The target is the antitoxin Xre/MbcA/ParS-like toxin-binding domain-containing protein from Pseudoalteromonas.

Target sequence: MHTDSDSISFTSTGFKTACNILSLWECSSEQAQRILKLSKTSYHKFNAAPETVKLNNEQLERISCLLNIHHALRCMFSNPENVRKFMKMKNHNDFFAGRSPLEVIEHGEFLELNEVAKRIDALQNNL

Starting minibinder sequence: MAKKRLEKILESDWPKKKKRDIQPFFPSAGDEEDEEYKALQAEAEEIDAQVKEVAEEGKKLLQ

Computed backbone of the complex, before any changes:
């Protein structure tokens, strides 16, 4: 079965970009696997052969959350050291409850990832 | 929901150059001679370009 070339390009580039974002935040491969909801085998296969990337709708939504977070942080901070610092820094807002944004999302729950994306995006909008 | 996120990214003028970062963890301008800072800036800028590329492709597919 042939997939559309646009769809292959989108999923391949989206996966690579998501991995690059997670690397910028200094996520381990295990954290990246959980956040993207990929098995160890699929994660390593997709990194070695991005043209083979196949993602379900939830995984695409997860990638969109990661893109949204990166976009918002780059709107907020000129210095990428602050992008990384923000993701790793404990946050005492009621939702984060002393956890860093990375600590909230690293367990791989979609609702937490979605909520972090919404909250960081909202912070950017208040500027 | 993905479509709205991608559209926002495409319509936004980003990344921003700021004289002062919000919540100043580090200065808004890093040490331009530090190899680690230069690598991090290059990494971030490459990701910015990739995000824009993905958003453009996604907008076409999700129309």
């Amino acid at each position: 079965m042939h997939t559309d070339s646009d769809s292959i390009s989108f999923t391949s580039t989206g996966f690579k970009t998501a991995c690059n974002i997670l690397s910028l935040w200094e996520c381990s491969s295990e954290q990246a696997q959980r956040i993207l909801k990929l098995s160890k085998t699929s994660y390593h296969k997709f990194n070695a052969a991005p043209e083979t990337v196949k993602l379900n709708n939830e995984q695409l939504e997860r990638i969109s959350c990661l893109l949204n977070i990166h976009h918002a942080l780059r709107c907020m901070f000129s210095n990428p050291e602050n992008v990384r610092k923000f993701m790793k820094m404990k946050n005492h807002n009621d939702f984060f409850a002393g956890r860093s944004p990375l600590e909230v999302i690293e367990h791989g729950e979609f609702l937490e990832l979605n909520e972090v994306a919404k909250r960081i995006d909202a912070l950017q909008n208040n500027l | 929901m993905a479509k709205k996120r991608l559209e926002k990214i495409l319509e936004s003028d980003w990344p921003k150059k700021k004289k002062r970062d919000i919540q100043p963890f580090f200065p808004s301008a890093g040490d331009e001679e530090d190899e680690e800072y230069k690598a991090l800036q290059a990494e971030a800028e490459e990701i910015d370009a990739q995000v824009k590329e993905v958003a453009e492709e996604g907008k076409k597919l999700l129309q």

All structures and binding outcomes described here are computed, and none rests on a measured affinity.

## Mutant 1: I22F and F25K

Both substitutions fall in the binder's long loop, where I22 rests on target M76 and L127, and F25 on target N82, K85, F86 and M89. The mutant scores below the starting design, which remains the running best. The pose shifts: F22 meets target F77, F86 and M89, while K25 forms a salt bridge with target E81. The new ring may merely replace packing given up at position 25, but the two effects cannot be separated.

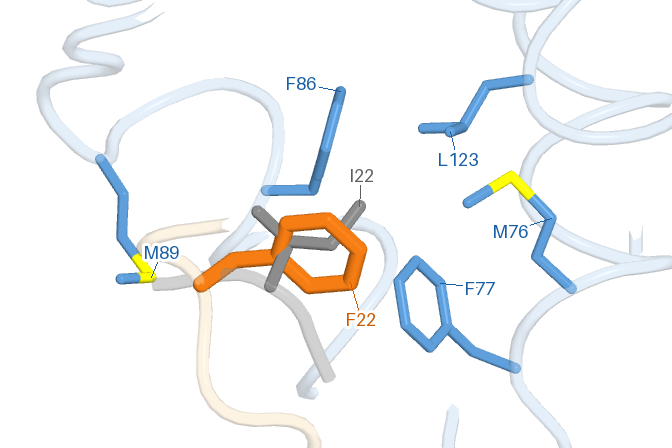
I22F with the old binder overlaid on the new pose, showing the old side chain in gray, the new one in orange and target M76, F77, F86, M89 and L123 in blue. Only one of the repeated predictions is pictured each time, with dashes for its possible hydrogen bonds; the text goes by what most predictions agree on, which may be fewer bonds.

## Mutant 2: K3P and Q41E

K3, in binder helix 1, has no persistent target contact, and Q41, in helix 2, lies against target P80. Predicted binding is stronger, and both substitutions enter the running best. P3 contacts target F10, while E41 keeps target P80 and adds a salt bridge to target R74. Binder A2 also gains target F10 and L60. Proline is often tolerated at the start of a helix and glutamate complements arginine, so either substitution could contribute.

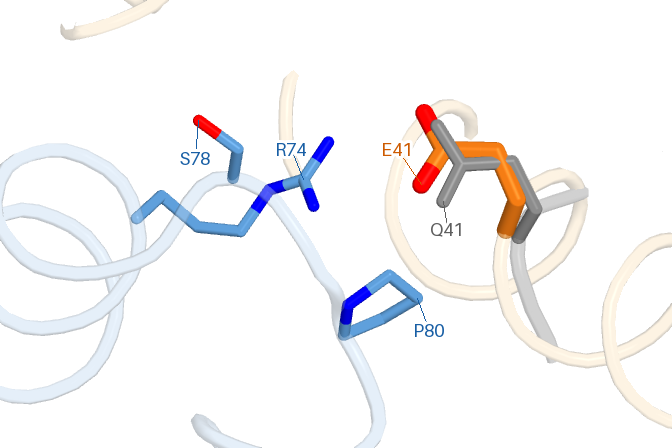
Q41E with target R74, S78 and P80.

## Mutant 3: W14Y and S28P

In the binder loop, W14 lies against target H70, H71, R74 and C75 and hydrogen-bonds to the H71 backbone, whereas S28 only grazes target S78 and N79. The calculation disfavors the pair. Y14 loses H70 and the hydrogen bond, and the P28 backbone bonds to target S78. The smaller ring may cover this surface less well, although the proline could also carry a cost.

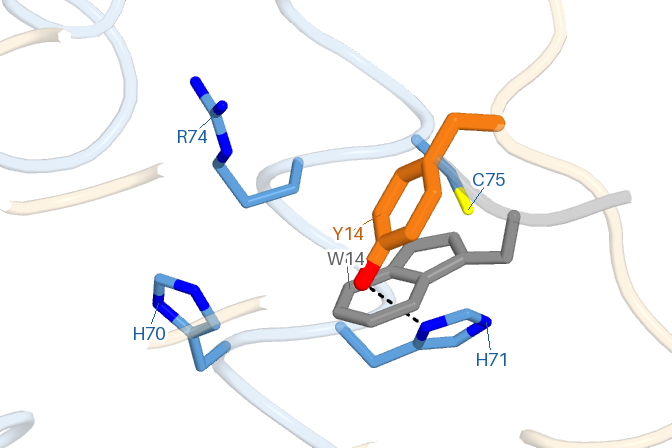
W14Y with target H70, H71, R74 and C75.

## Mutant 4: W14Y and G58A

The tryptophan covering target H70, H71, R74 and C75 is replaced again, now together with binder G58, a helix 2 residue at the edge of target F10. This mutant scores below the running best. A58 reaches F10, but binder A2 loses it, and Y14 retains only target H71 and R74. Any benefit from the added methyl group seems too small to offset the lost packing.

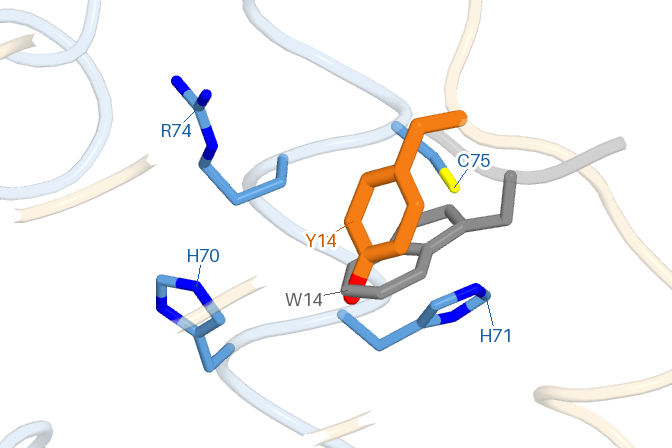
W14Y beside target H70, H71, R74 and C75.

## Mutant 5: R20I

Binder loop residue R20 makes no lasting contact with the target. With isoleucine there, predicted binding is weaker. I20 nevertheless touches target L127 and forms a backbone hydrogen bond with target C75, so the contacts do not explain the result.

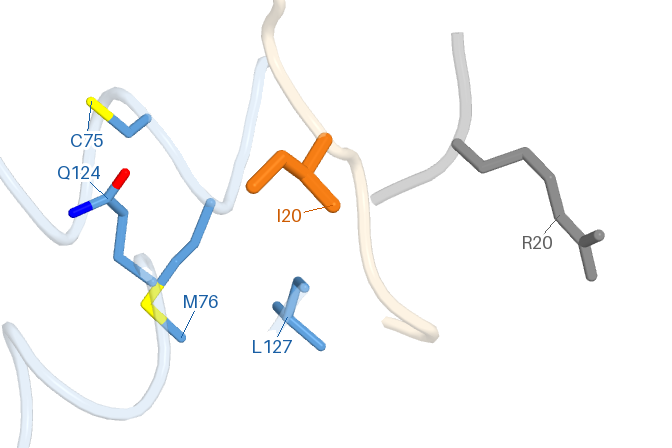
R20I with target C75, M76, Q124 and L127, the old binder overlaid on the new pose.

## Mutant 6: R5F

R5, in binder helix 1, forms a salt bridge with target E61, touches S64, and hydrogen-bonds to target N114 and, through its backbone, N68. Phenylalanine is disfavored by the calculation. F5 rests on target S64 and L67 without those polar interactions, and binder A2 loses contacts with target F10, L60 and E61. The site appears to prefer a charged hydrogen-bond donor to an aromatic ring.

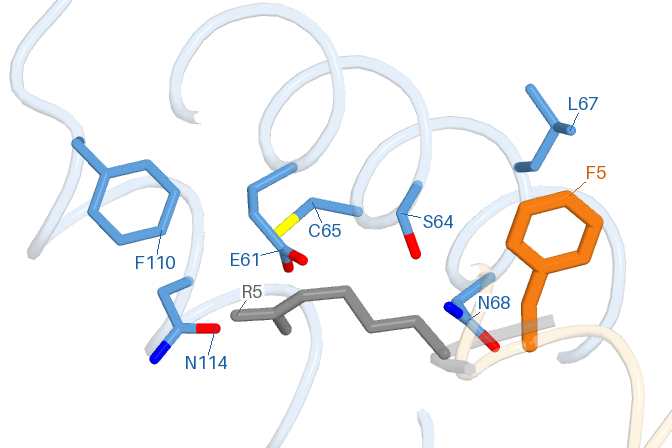
R5F among target E61, S64, L67, N68 and N114.

## Mutant 7: P27G

The backbone of binder loop residue P27 hydrogen-bonds to target N79. The glycine mutant scores above the running best and replaces it, so P27G joins K3P and Q41E. G27 itself has no stable contact. Binder K16 and D21 gain hydrogen bonds to the backbones of target R74 and N79, respectively, while binder I22 leaves target M76. Glycine's flexibility may let the rest of the loop settle more favorably.

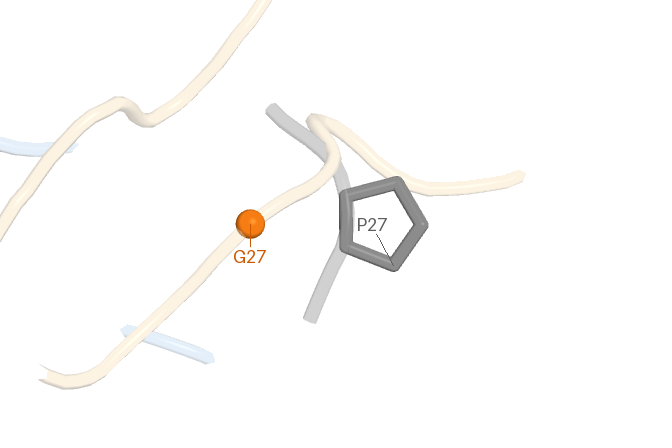
P27G with the old binder overlaid on the new pose and no target residue near enough to draw.

## Mutant 8: W14Y and S28P

This pair returns in the G27 background, where binder W14 contacts target H70, H71, R74 and C75, and S28 skims target N79 and N82. Predicted binding is weaker than for the running best. Y14 holds no steady contact, P28 stays marginal, and binder S12, P15 and K16 lose interactions with target H71 or R74. This suggests a loosening of the early part of the loop.

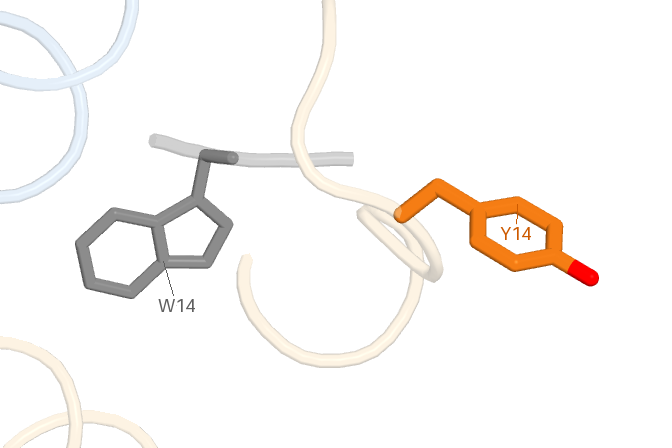
W14Y with the old binder overlaid on the new pose and no target residue within drawing distance.

## Mutant 9: W14Y and I22W

Binder W14 covers target H70, H71, R74 and C75, while binder I22 now lacks a regular partner. The double mutant scores far below the running best. W22 finds target F77, but Y14 loses target H70, and the same S12, P15 and K16 interactions disappear. Added bulk at position 22 may compound the disturbance, though the contacts do not account for the size of the drop.

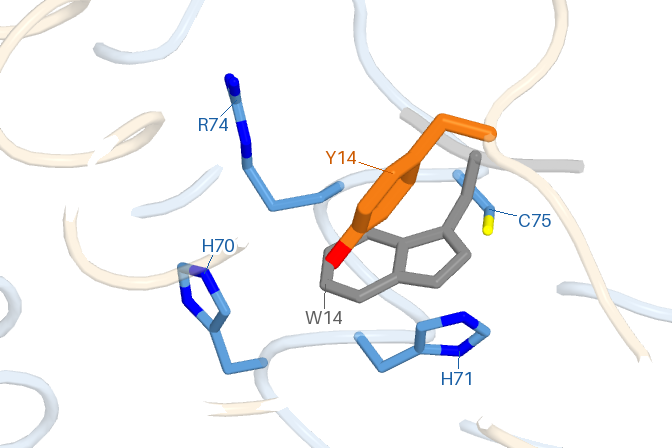
W14Y against target H70, H71, R74 and C75.

## Mutant 10: A44V

A44, in binder helix 2, touches target R74. Predicted binding is essentially unchanged, and the running best keeps alanine. V44 adds target L24, and the binder gains contacts elsewhere with target L67, H71 and M76. However, binder W14 loses target H70 and C75, and binder F25 loses target F86. The gains and losses may roughly cancel.

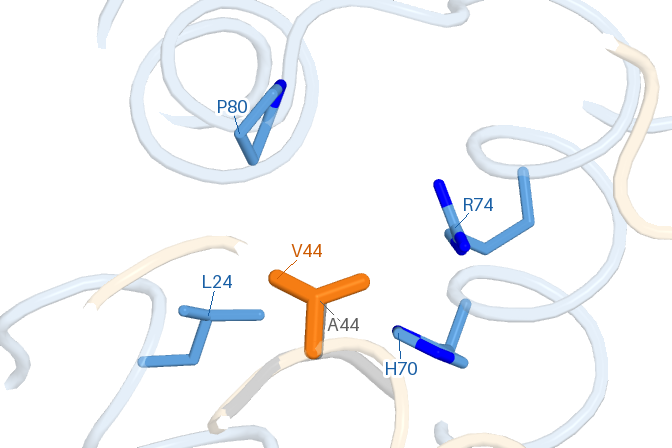
A44V with target L24, H70, R74 and P80.

## Mutant 11: S28P and A29I

These adjacent binder loop residues are peripheral, with S28 brushing target N79 and N82, and A29 only N79. The calculation disfavors the mutant. Neither new residue engages the target consistently, and binder L61 loses its backbone hydrogen bond to target H2. Proline and isoleucine both restrict the backbone, which may suit this stretch poorly.

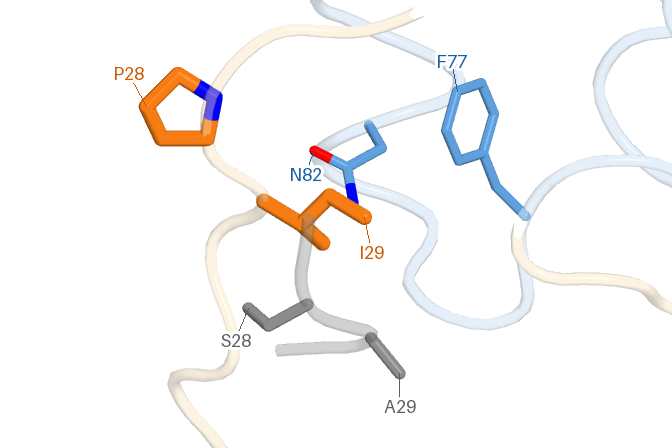
S28P and A29I with target F77 and N82, the old binder overlaid on the new pose.

## Mutant 12: I47Y and D48Q

In binder helix 2, I47 nestles among target N20, I21, L24 and H70, while D48 hydrogen-bonds to H70 and forms a salt bridge with target R74. Predicted binding is far weaker. The mutant cannot be placed reliably on the target, so its contacts are unknown. Tyrosine may be too large for the site, and glutamine lacks the charge that pairs with R74. Either or both could be responsible.

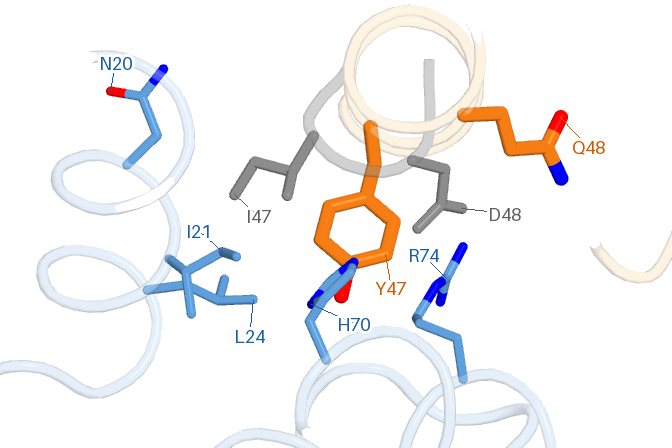
I47Y and D48Q overlaid on the earlier design's pose, with target N20, I21, L24, H70 and R74.

## Mutant 13: W14Y and R20I

Of these binder loop residues, W14 lies on target H70, H71, R74 and C75, and R20 has no consistent partner. The combination scores below the running best. I20 reaches target M76 and L127, but Y14 disengages, and binder S12 and P15 lose target H71 and R74, respectively. The new hydrophobic contacts apparently do not make up for these losses.

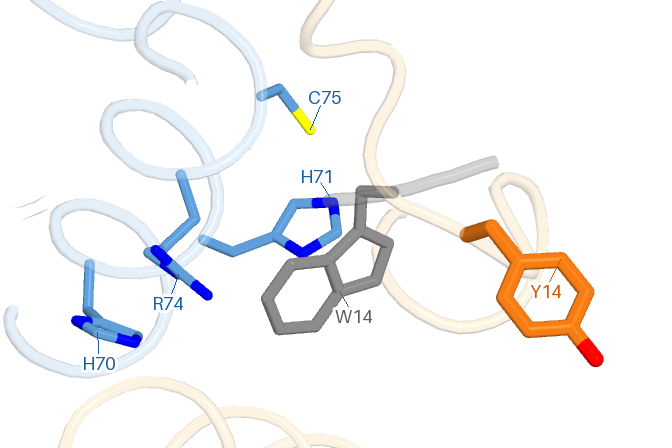
W14Y shown with target H70, H71, R74 and C75.

## Mutant 14: R20I and S28P

Binder R20 has no stable target contact, and binder S28 only grazes target N79 and N82. Replacing both weakens predicted binding. I20 contacts target C75, M76 and L127, and the P28 backbone bonds to target N82. Meanwhile, binder S12 loses target H71 and binder W14 loses target C75, so the loop may be trading away more useful interactions than it gains.

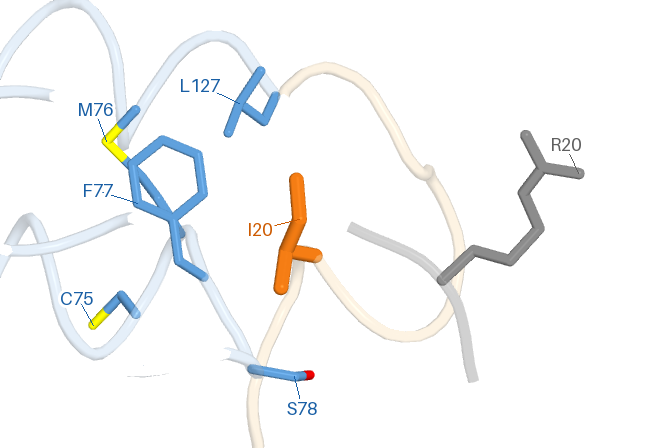
R20I with target C75, M76, F77, S78 and L127, the old binder overlaid on the new pose.

## Mutant 15: W14Y

Here the only residue replaced is binder W14, which spans target H70, H71, R74 and C75. Tyrosine alone is disfavored by the calculation. Y14 retains all but H70, while binder S12, P15 and K16 lose interactions with target H71 or R74. This isolates a cost of W14Y and agrees with each earlier mutant carrying it. The larger indole probably both covers the site and positions the neighboring loop.

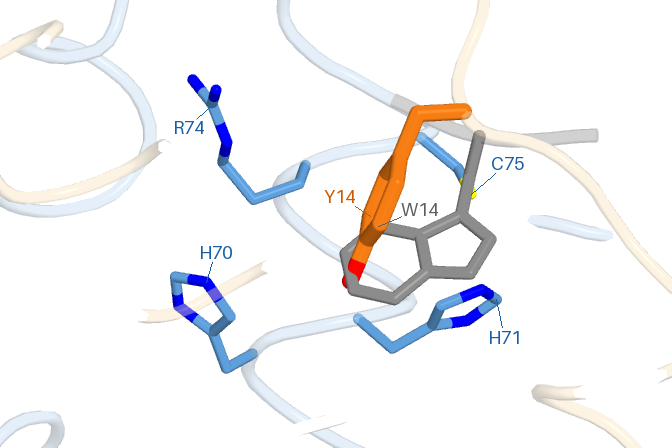
W14Y next to target H70, H71, R74 and C75.

## Mutant 16: A29I

A29, in the binder loop, makes only glancing contact with target N79. The isoleucine mutant scores below the running best. I29 is equally marginal, and binder D21 loses its packing against target S78. The contacts explain little, though a branched side chain may alter the loop's preferred shape.

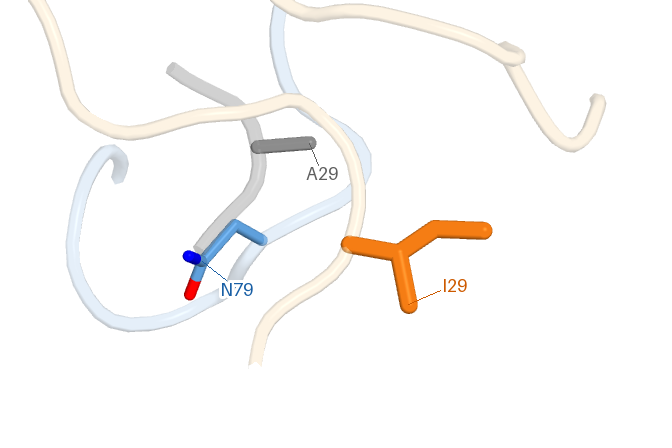
A29I with target N79.

## Mutant 17: L6I

L6, in binder helix 1, fits against target F10, S64 and L67. Predicted binding is weaker with its isomer. I6 makes no sustained contact, and binder M1 and A2 lose backbone hydrogen bonds to target E61, although binder R5 gains interactions with target S64 and N68. Shape seems to matter here, since isoleucine is similarly hydrophobic but branches closer to the backbone.

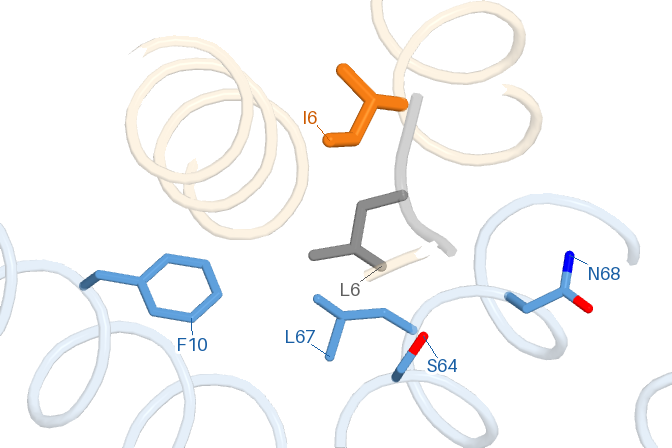
L6I with target F10, S64, L67 and N68.

## Final design and interface preferences

The best design overall is mutant 7, which carries K3P, P27G and Q41E and scores far above the starting design.

Final sequence: MAPKRLEKILESDWPKKKKRDIQPFFGSAGDEEDEEYKALEAEAEEIDAQVKEVAEEGKKLLQ

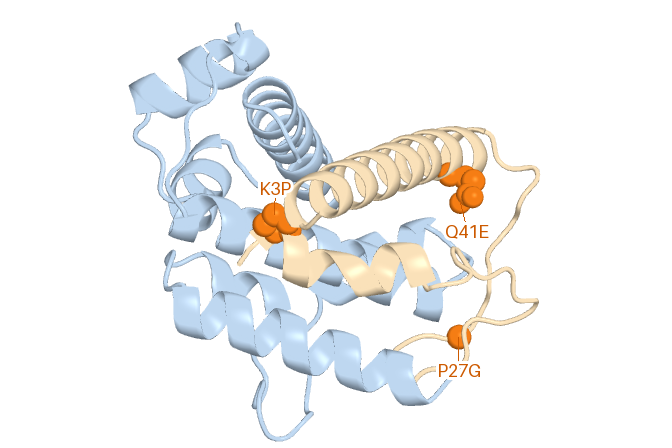
The final complex, with the target in pale blue, the binder in pale orange and the side chains that differ from the start as orange spheres.

The confidently predicted interface uses both binder helices and the loop between them. In helix 1, the predictions favor arginine over phenylalanine at position 5, facing target E61 and N114, and leucine over isoleucine at position 6, against target F10, S64 and L67. Binder P3 also meets F10, but its benefit is seen only jointly with E41.

In the loop, they favor tryptophan at position 14, across target H70, H71, R74 and C75, and a flexible glycine at position 27. Binder K16, K18 and D21 supply hydrogen bonds, and the aromatic F25 and F26 cover target F77, F86 and M89. Arginine is preferred to isoleucine at position 20, as is alanine at position 29, although neither sits firmly on the target.

In helix 2, the favored design places the acidic E41 and D48 beside target R74 and the aliphatic I47 against target I21 and L24. Position 44 accepts alanine or valine. Binder V51, V54 and L61 extend the hydrophobic face toward target L67 and F10, though these positions are untested.

The predictions argue against shrinking binder W14, giving up the polar contacts of R5, or combining added bulk at position 47 with loss of charge at 48. Every mutant containing S28P or an aromatic residue at position 22 is also disfavored, although neither change is tested alone. A new local contact does not ensure stronger predicted binding, so each substitution is best judged by its effect on the whole interface.